Biochemist: The nanobody covers a helical surface on its target, the DUF4157 domain-containing protein from Verrucomicrobiota. What does that surface offer?

Structural biologist: Mostly exposed phenylalanine and proline, ringed by glutamines, with a few acidic side chains among them. Everything we say about structures and about better or worse binding is a computed estimate, not a measurement.

Biochemist: Here are the two starting sequences, each numbered sequentially from its first residue.
Target: MSLEALLPILLPKAIAWGEEKAKDVIARGRELLPAELLIARRVGVQYPERIRLLLTKQIPFPEDPQLAEVARRLGLFFTEMNGLTLGYAIIVRQGCLSSRLLSHECRHVYQYEQAGGIANFLKEYLQSVVQFGYYNSPFEQDARAHEIEWIGP
Starting nanobody: QVQLQESGGGTVQPGGSLKLSCSAAPEPISSFRTLGWFRQAPGQEREFVAGILWRTGITYYADSVKGRFTISRDNAMNAVYLQMNSVKAEDTAVYYCAAVREFTLKMSPEYFDYWGQGTQVTVSS

Computed backbone of the complex, before any changes:
Amino acid sequence: MSLEALLPILLPKAIAWGEEKAKDVIARGRELLPAELLIARRVGVQYPERIRLLLTKQIPFPEDPQLAEVARRLGLFFTEMNGLTLGYAIIVRQGCLSSRLLSHECRHVYQYEQAGGIANFLKEYLQSVVQFGYYNSPFEQDARAHEIEWIGP
Amino acid sequence: QVQLQESGGGTVQPGGSLKLSCSAAPEPISSFRTLGWFRQAPGQEREFVAGILWRTGITYYADSVKGRFTISRDNAMNAVYLQMNSVKAEDTAVYYCAAVREFTLKMSPEYFDYWGQGTQVTVSS
Repeated sequence: MSLEALLPILLPKAIAWGEEKAKDVIARGRELLPAELLIARRVGVQYPERIRLLLTKQIPFPEDPQLAEVARRLGLFFTEMNGLTLGYAIIVRQGCLSSRLLSHECRHVYQYEQAGGIANFLKEYLQSVVQFGYYNSPFEQDARAHEIEWIGP
Repeated sequence: QVQLQESGGGTVQPGGSLKLSCSAAPEPISSFRTLGWFRQAPGQEREFVAGILWRTGITYYADSVKGRFTISRDNAMNAVYLQMNSVKAEDTAVYYCAAVREFTLKMSPEYFDYWGQGTQVTVSS
């Protein structure tokens, strides 16, 4: 079965997983620091105070075998993944936090805000990955185009 | 019942610039999820130029125009624009604004339900 045909079937599971992980991060993560709030505002986040950031050793991966297989076929959750955004939840691999990564992930928060939440955005985002691949998804291109590389003097 | 209307077409020299606009009535253009520009040269099929997701402003482009054309939105004016820079003779065509109420990132005309009348762009020396 093609990925395009599988996506509508597996989308409810993907949404449930994403909402569960977001809830966990919102409960366990920290608020953004003042400099980080400025980054979020610069990339367009409407409610940056809602963002919670969790530093972790490993980016979470779906345990469900069907979701895991589809994620692998889509090129998601590759071993060098340093950040993951789910709604207002940002997960960053320990040692990888930077202005560039944070601005990238905050731009995804903006995308979630404009889509109206996790369910709506994941539907659109996963369709884009099926059509264009991960790197060439317009959502990923948009996030990369808004990266802020300022580290200061 | 909703009509898209293009404006801004005309004659421009190679290497020059031109800006096209698209609006909608009686409903606002913001009622659409995806808007785009297509073009059609004589004897050819309509080809995709650029698309924009209204809510986020996220854009996507045909390879032939990447780096030269920019699609944008203006929430206040409720309009979509196509900024054409570094124009070439092969950009000569009738340009159509197109829209659909559902999400799409497809680049084919069959995915767009609403169409304007078109505006002529002529690149000539």
Which residues make the modelled contacts?

Structural biologist: In CDR1, binder Arg33 forms a salt bridge with target Glu124. In CDR2, Leu53 rests on target Phe139, Thr56 sits by Tyr110 and Gln114, and Ile58 reaches Gln111, Pro138, Phe139 and Asp142. In CDR3, Phe103 covers Glu124, Gln127 and Phe139, Leu105 lies against Ser128, Phe132 and Pro138, and Lys106 pairs with Glu4. Framework Arg73 hydrogen-bonds to Tyr110.

Biochemist: Start in CDR2, with Ile58Leu. How does that variant fare?

Structural biologist: It scores far below the starting design, which stays the working design. Ile58 touches Gln111, Pro138, Phe139 and Asp142 on the target, whereas Leu58 has no placement the model trusts. The two side chains are equal in size and greasiness, so the different branching probably matters.

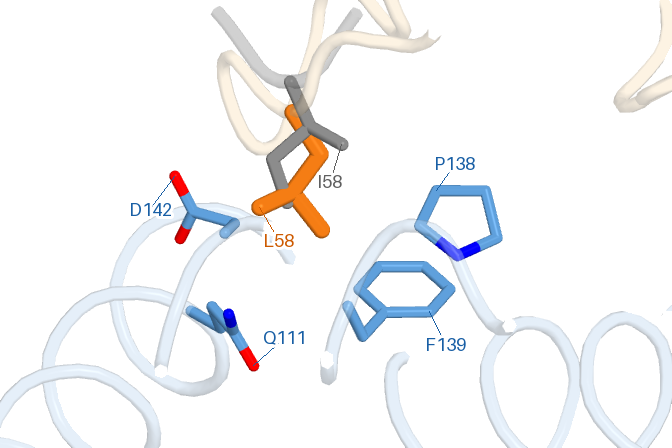
Ile58Leu on the binder, with the old side chain in gray, the new one in orange and target residues Gln111, Pro138, Phe139 and Asp142 in blue. Each close-up shows one of several predicted models, with close polar atoms joined by dashes; a bond that most other predictions lack is treated as absent in the text.

Biochemist: Now CDR1: Arg33Ser on the working design?

Structural biologist: Predicted affinity is essentially unchanged, and the replacement is not carried forward. Arg33 has its salt bridge with target Glu124; Ser33 is short and uncharged and holds no lasting contact. That salt bridge therefore seems to add little to the prediction.

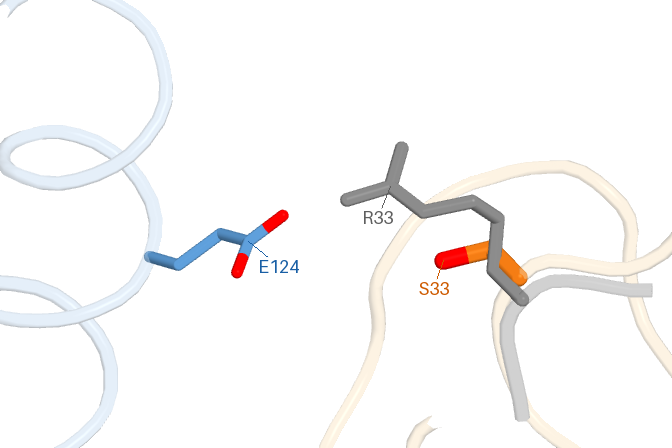
Arg33Ser on the binder, beside target Glu124.

Biochemist: In CDR3, what does Phe103Ile do?

Structural biologist: It is predicted to be very harmful, so Phe103 stays. The phenylalanine covers target Glu124, Gln127 and Phe139; Ile103 meets only Ala115 and Glu124. Nearby, Arg33 loses its salt bridge and Thr56 its backbone hydrogen bond to Tyr110, while Leu105 shifts its own backbone hydrogen bond from Gln131 to Glu124. A smaller side chain without a ring probably fills this spot poorly.

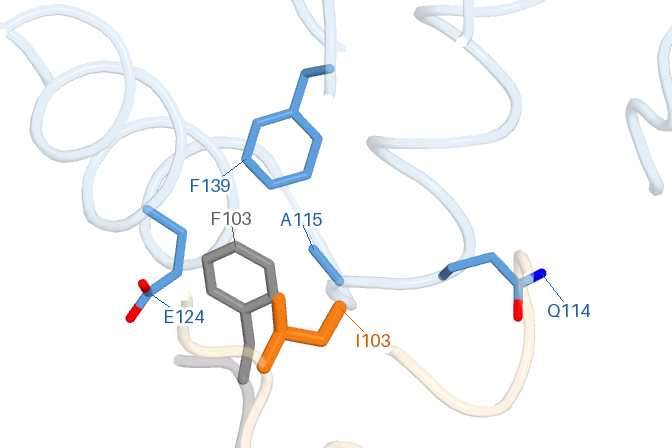
Phe103Ile, with the old binder laid onto the new pose, near target Gln114, Ala115, Glu124 and Phe139.

Biochemist: Back to CDR2, for Tyr60Phe. What does removing one hydroxyl do?

Structural biologist: Computed binding goes down, and the working design keeps Tyr60. Both side chains only graze target Pro138, so the contacts don't explain the drop. The hydroxyl is the sole chemical difference, but its role isn't visible.

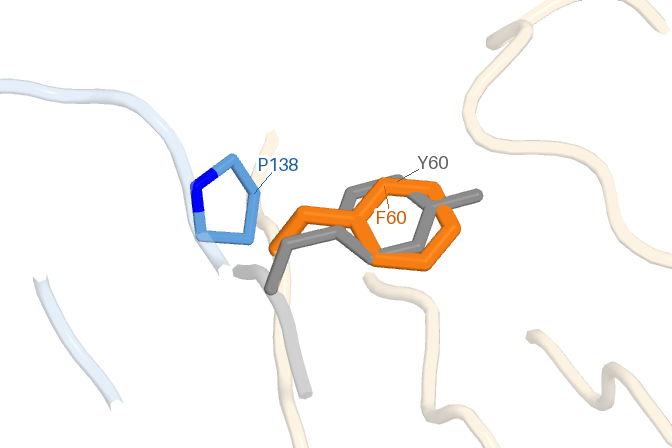
Tyr60Phe on the binder, beside target Pro138.

Biochemist: And Leu53Asn, also in CDR2?

Structural biologist: This one is expected to hurt badly, so it is dropped. Leu53 lies on target Phe139, but the model finds no reliable position for Asn53. A polar amide is likely a poor partner for that greasy ring.

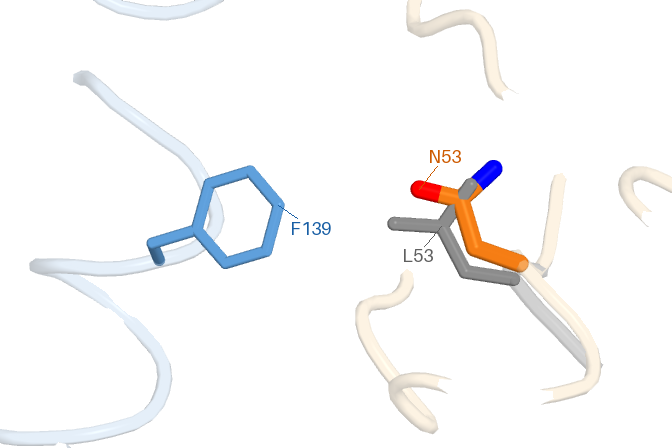
Leu53Asn, with the variant laid onto the earlier design's pose, beside target Phe139.

Biochemist: Return to position 33 in CDR1, this time with Arg33Lys. The charge is kept.

Structural biologist: The variant scores above the working design and replaces it, so Lys33 is carried forward. Oddly, Arg33's salt bridge with target Glu124 disappears, and Lys33 makes no steady contact of its own. The contacts give no reason for the gain.

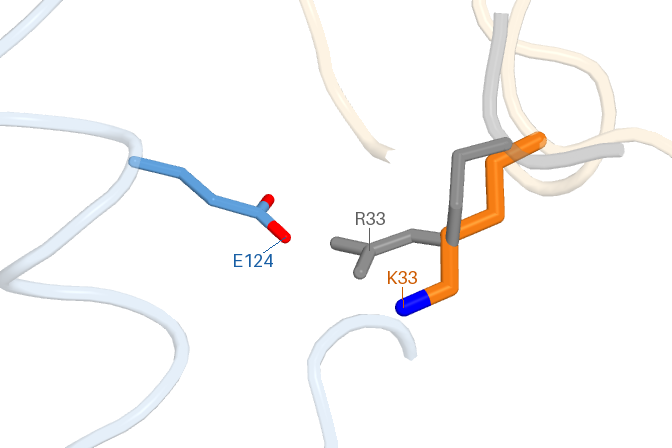
Arg33Lys on the binder, beside target Glu124.

Biochemist: With Lys33 in place, does Ile58Leu behave any differently?

Structural biologist: No, predicted affinity again falls sharply, and Ile58 remains. The isoleucine still touches target Gln111, Pro138, Phe139 and Asp142, and Leu58 still has no dependable placement. Leucine's shape seems unsuited here with either residue at position 33.

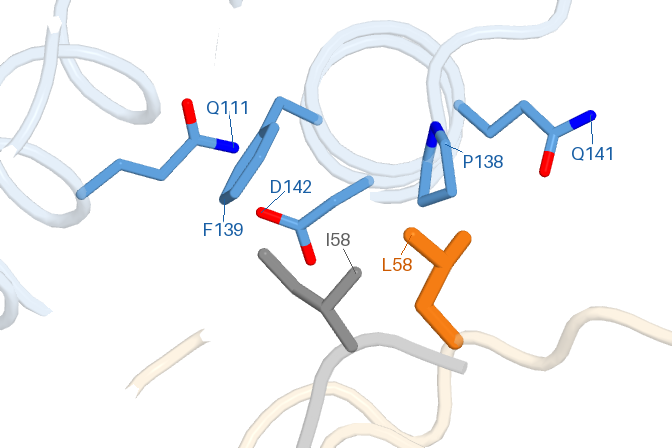
Ile58Leu on the binder carrying Lys33, near target Gln111, Pro138, Phe139, Gln141 and Asp142.

Biochemist: Next, Tyr60Pro in CDR2?

Structural biologist: It is predicted to be severely harmful, and Tyr60 stays. Tyr60 makes only light contact with target Phe132 and Pro138, yet the model cannot place Pro60 with confidence. Proline is rigid, so it may disturb the loop itself more than any contact.

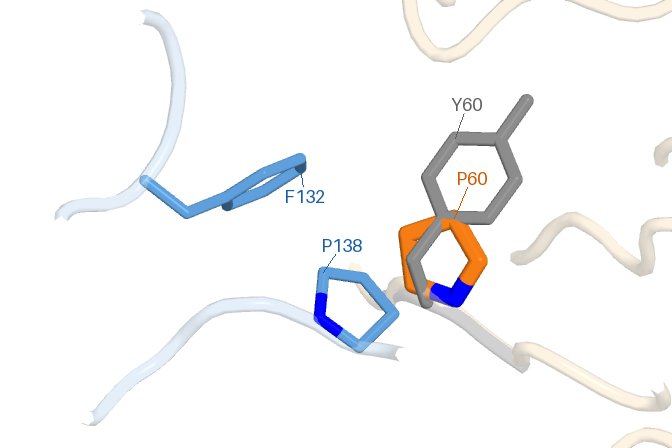
Tyr60Pro, with the variant laid onto the earlier design's pose, near target Phe132 and Pro138.

Biochemist: Then Thr56Tyr, a much larger side chain in the same loop?

Structural biologist: This replacement is expected to help, and it joins the working design. Thr56 meets only Tyr110 and Gln114 on the target. Tyr56 spreads over Gln111, Gln114, Ala115, Phe121 and Phe139, hydrogen-bonds to Glu124, and has a backbone hydrogen bond to Tyr110. Neighbouring Arg55 moves from Gln114 to Ala115. A large aromatic side chain with a polar tip plausibly suits this mixed surface.

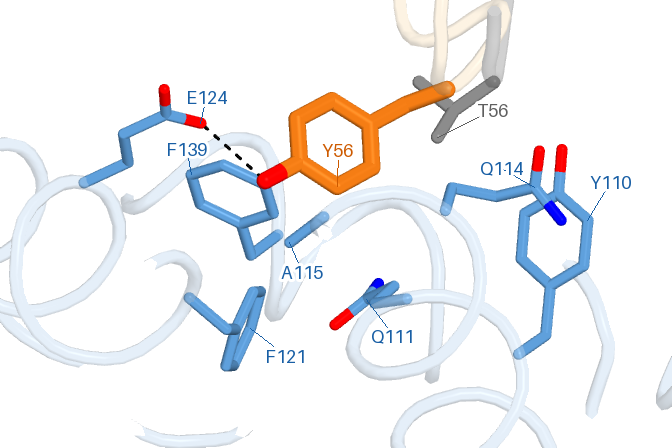
Thr56Tyr on the binder, near target Tyr110, Gln111, Gln114, Ala115, Phe121, Glu124 and Phe139.

Biochemist: Could a long, charged side chain serve there instead? Consider Tyr56Arg.

Structural biologist: That variant scores far below the working design, so Tyr56 is kept. All of the tyrosine's contacts are in doubt, because Arg56 gets no trustworthy pose. Arginine has length, but no aromatic ring to set against target Phe121 and Phe139, which may be the problem.

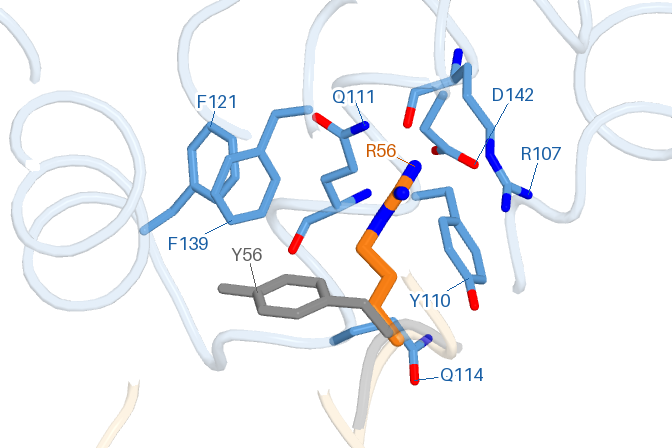
Tyr56Arg, with the variant laid onto the earlier design's pose, near target Arg107, Tyr110, Gln111, Gln114, Phe121, Phe139 and Asp142.

Biochemist: And the opposite charge, Tyr56Asp?

Structural biologist: Computed binding goes down heavily here too, and the replacement is rejected. Asp56 has no credible placement to compare with Tyr56's broad contacts. It is small and negative, and probably unwelcome close to target Glu124.

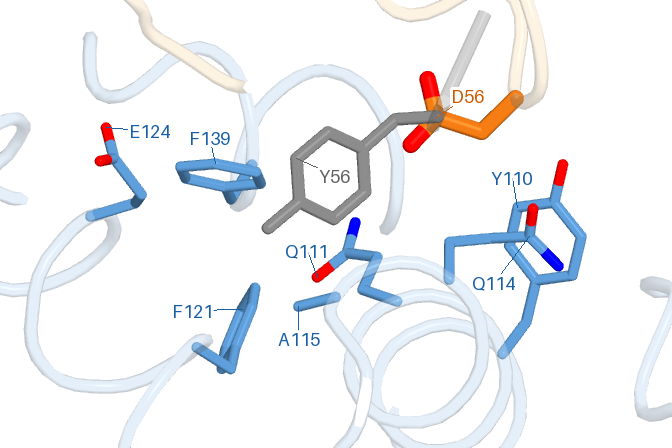
Tyr56Asp on the binder, near target Tyr110, Gln111, Gln114, Ala115, Phe121, Glu124 and Phe139.

Biochemist: One residue earlier, what about Arg55Leu?

Structural biologist: It is predicted to be harmful, though less drastically, and Arg55 stays. The arginine side chain hydrogen-bonds to the backbone of target Ala115, rests against that residue and forms a salt bridge with Glu124. Leu55 merely brushes Tyr110 and Gln114. Leucine has no charge to offer Glu124, a likely part of the loss.

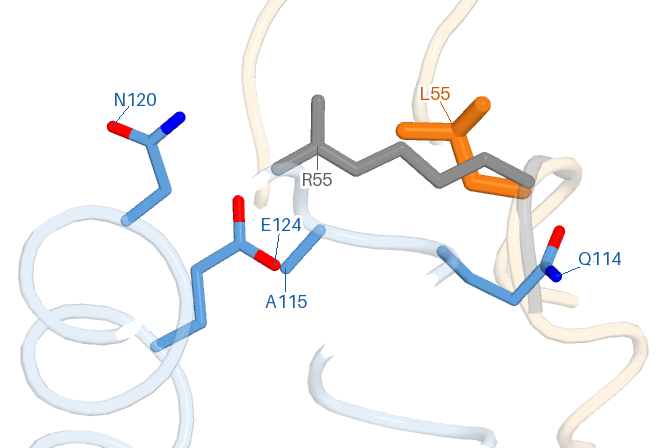
Arg55Leu on the binder, near target Gln114, Ala115, Asn120 and Glu124.

Biochemist: Position 58 again, now with the slightly smaller Ile58Val?

Structural biologist: Predicted affinity rises, and Val58 enters the working design. It gives up target Gln111 but keeps Pro138, Phe139 and Asp142, while neighbouring Tyr60 now settles against Pro138. Valine shares isoleucine's branching next to the backbone, which leucine lacks, so that shape may be what fits.

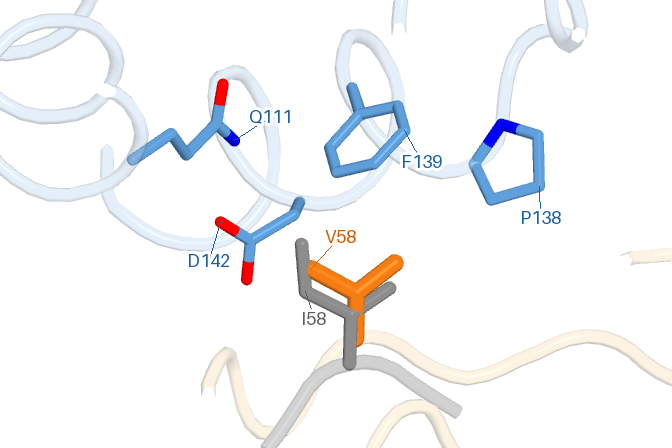
Ile58Val on the binder, near target Gln111, Pro138, Phe139 and Asp142.

Biochemist: In CDR3, would a flexible side chain do at position 103? Take Phe103Met.

Structural biologist: It is expected to hurt a great deal, so Phe103 remains. Met103 still touches target Glu124 and Phe139 but loses Gln127. Around it, Val58 loses Phe139, Tyr60 loses Pro138, and Arg55 swaps Ala115 for Gln114. As with isoleucine, the aromatic ring is gone, and that is the likeliest common cause.

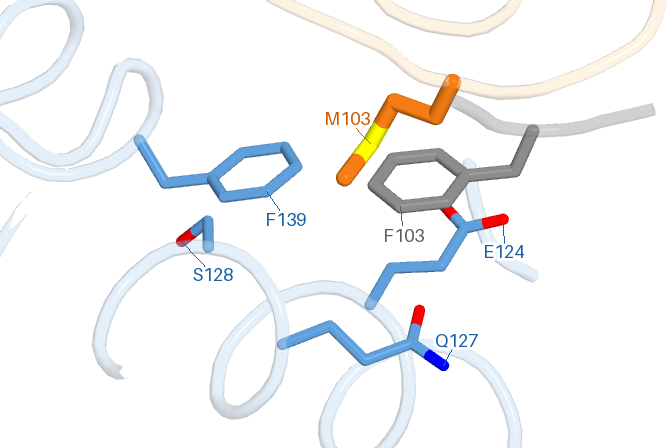
Phe103Met on the binder, near target Glu124, Gln127, Ser128 and Phe139.

Biochemist: Still in CDR3, Leu105Asn?

Structural biologist: The variant falls far below the working design in the predictions, and Leu105 is retained. Leu105 sits against target Ser128, Phe132 and Pro138, with a backbone hydrogen bond to Gln131. Asn105 instead hydrogen-bonds to Gln141 and to the backbone of Asn136, and touches Pro138 and Gln141. The whole pose shifts, and Leu53 and Val58 both lose Phe139. The new polar contacts apparently don't repay the lost greasy ones.

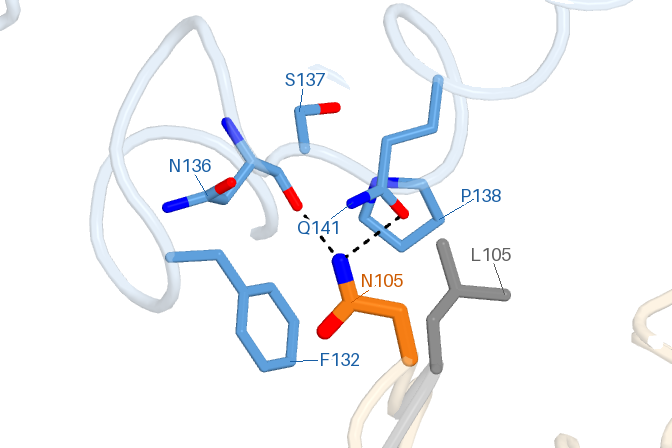
Leu105Asn, with the old binder laid onto the new pose, near target Phe132, Asn136, Ser137, Pro138 and Gln141.

Biochemist: Next door, Lys106Leu?

Structural biologist: Computed binding goes down, and Lys106 stays. In the working design the lysine only skims target Gln131, and Leu106 does the same, so the contacts don't account for the result. The lost positive charge is the obvious difference, but nothing shows what it was doing.

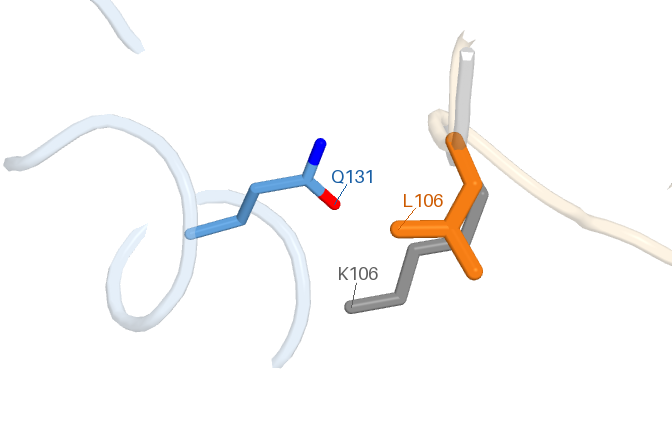
Lys106Leu on the binder, beside target Gln131.

Biochemist: Position 56 once more, with Tyr56Met: long and greasy, but not aromatic?

Structural biologist: It is predicted to be strongly harmful, so Tyr56 holds its place. Met56 keeps the backbone hydrogen bond to target Tyr110 and still meets Gln111, Gln114 and Phe139, but loses Ala115, Phe121 and Glu124. Arg55 also gives up its salt bridge with Glu124. Methionine has neither the ring nor the hydroxyl, and both may count.

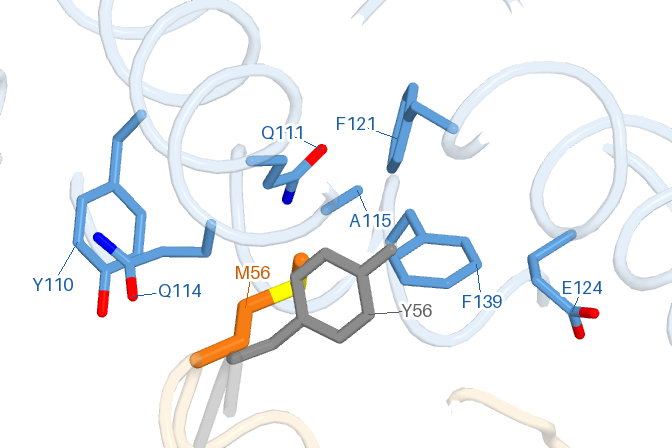
Tyr56Met on the binder, near target Tyr110, Gln111, Gln114, Ala115, Phe121, Glu124 and Phe139.

Biochemist: So which design comes out best?

Structural biologist: The one carrying Arg33Lys + Thr56Tyr + Ile58Val, which scores far above the start in predicted binding.
Final nanobody: QVQLQESGGGTVQPGGSLKLSCSAAPEPISSFKTLGWFRQAPGQEREFVAGILWRYGVTYYADSVKGRFTISRDNAMNAVYLQMNSVKAEDTAVYYCAAVREFTLKMSPEYFDYWGQGTQVTVSS

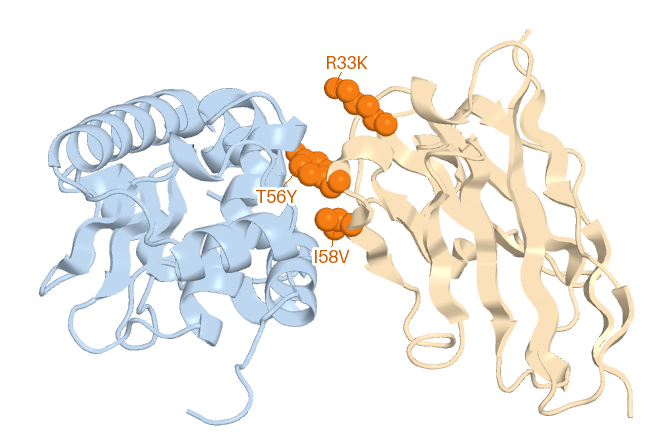
The whole final complex, with the target in pale blue, the binder in pale orange and the side chains that differ from the start as orange spheres.

Biochemist: What, then, does this target want from a binder?

Structural biologist: The predictions favor a greasy, well-shaped core with a few polar contacts around it. At position 56, they favor tyrosine over threonine, methionine, arginine and aspartate. At 103, keep phenylalanine; isoleucine and methionine both fail in the model. Leucine suits 53 and 105, facing target Phe139 and the Phe132–Pro138 patch, and asparagine is expected to hurt at either. At 58, choose valine or isoleucine, and avoid leucine.

Around that core, Arg55 is favored for its contacts with target Ala115 and Glu124. Tyr60 and Lys106 are also worth keeping, though their contacts don't say why. Position 33 is forgiving: serine is predicted to be harmless and lysine helpful, for reasons the model leaves open. Above all, avoid putting polar or charged side chains where the binder meets the target's phenylalanines, unless, like tyrosine, they bring a ring as well.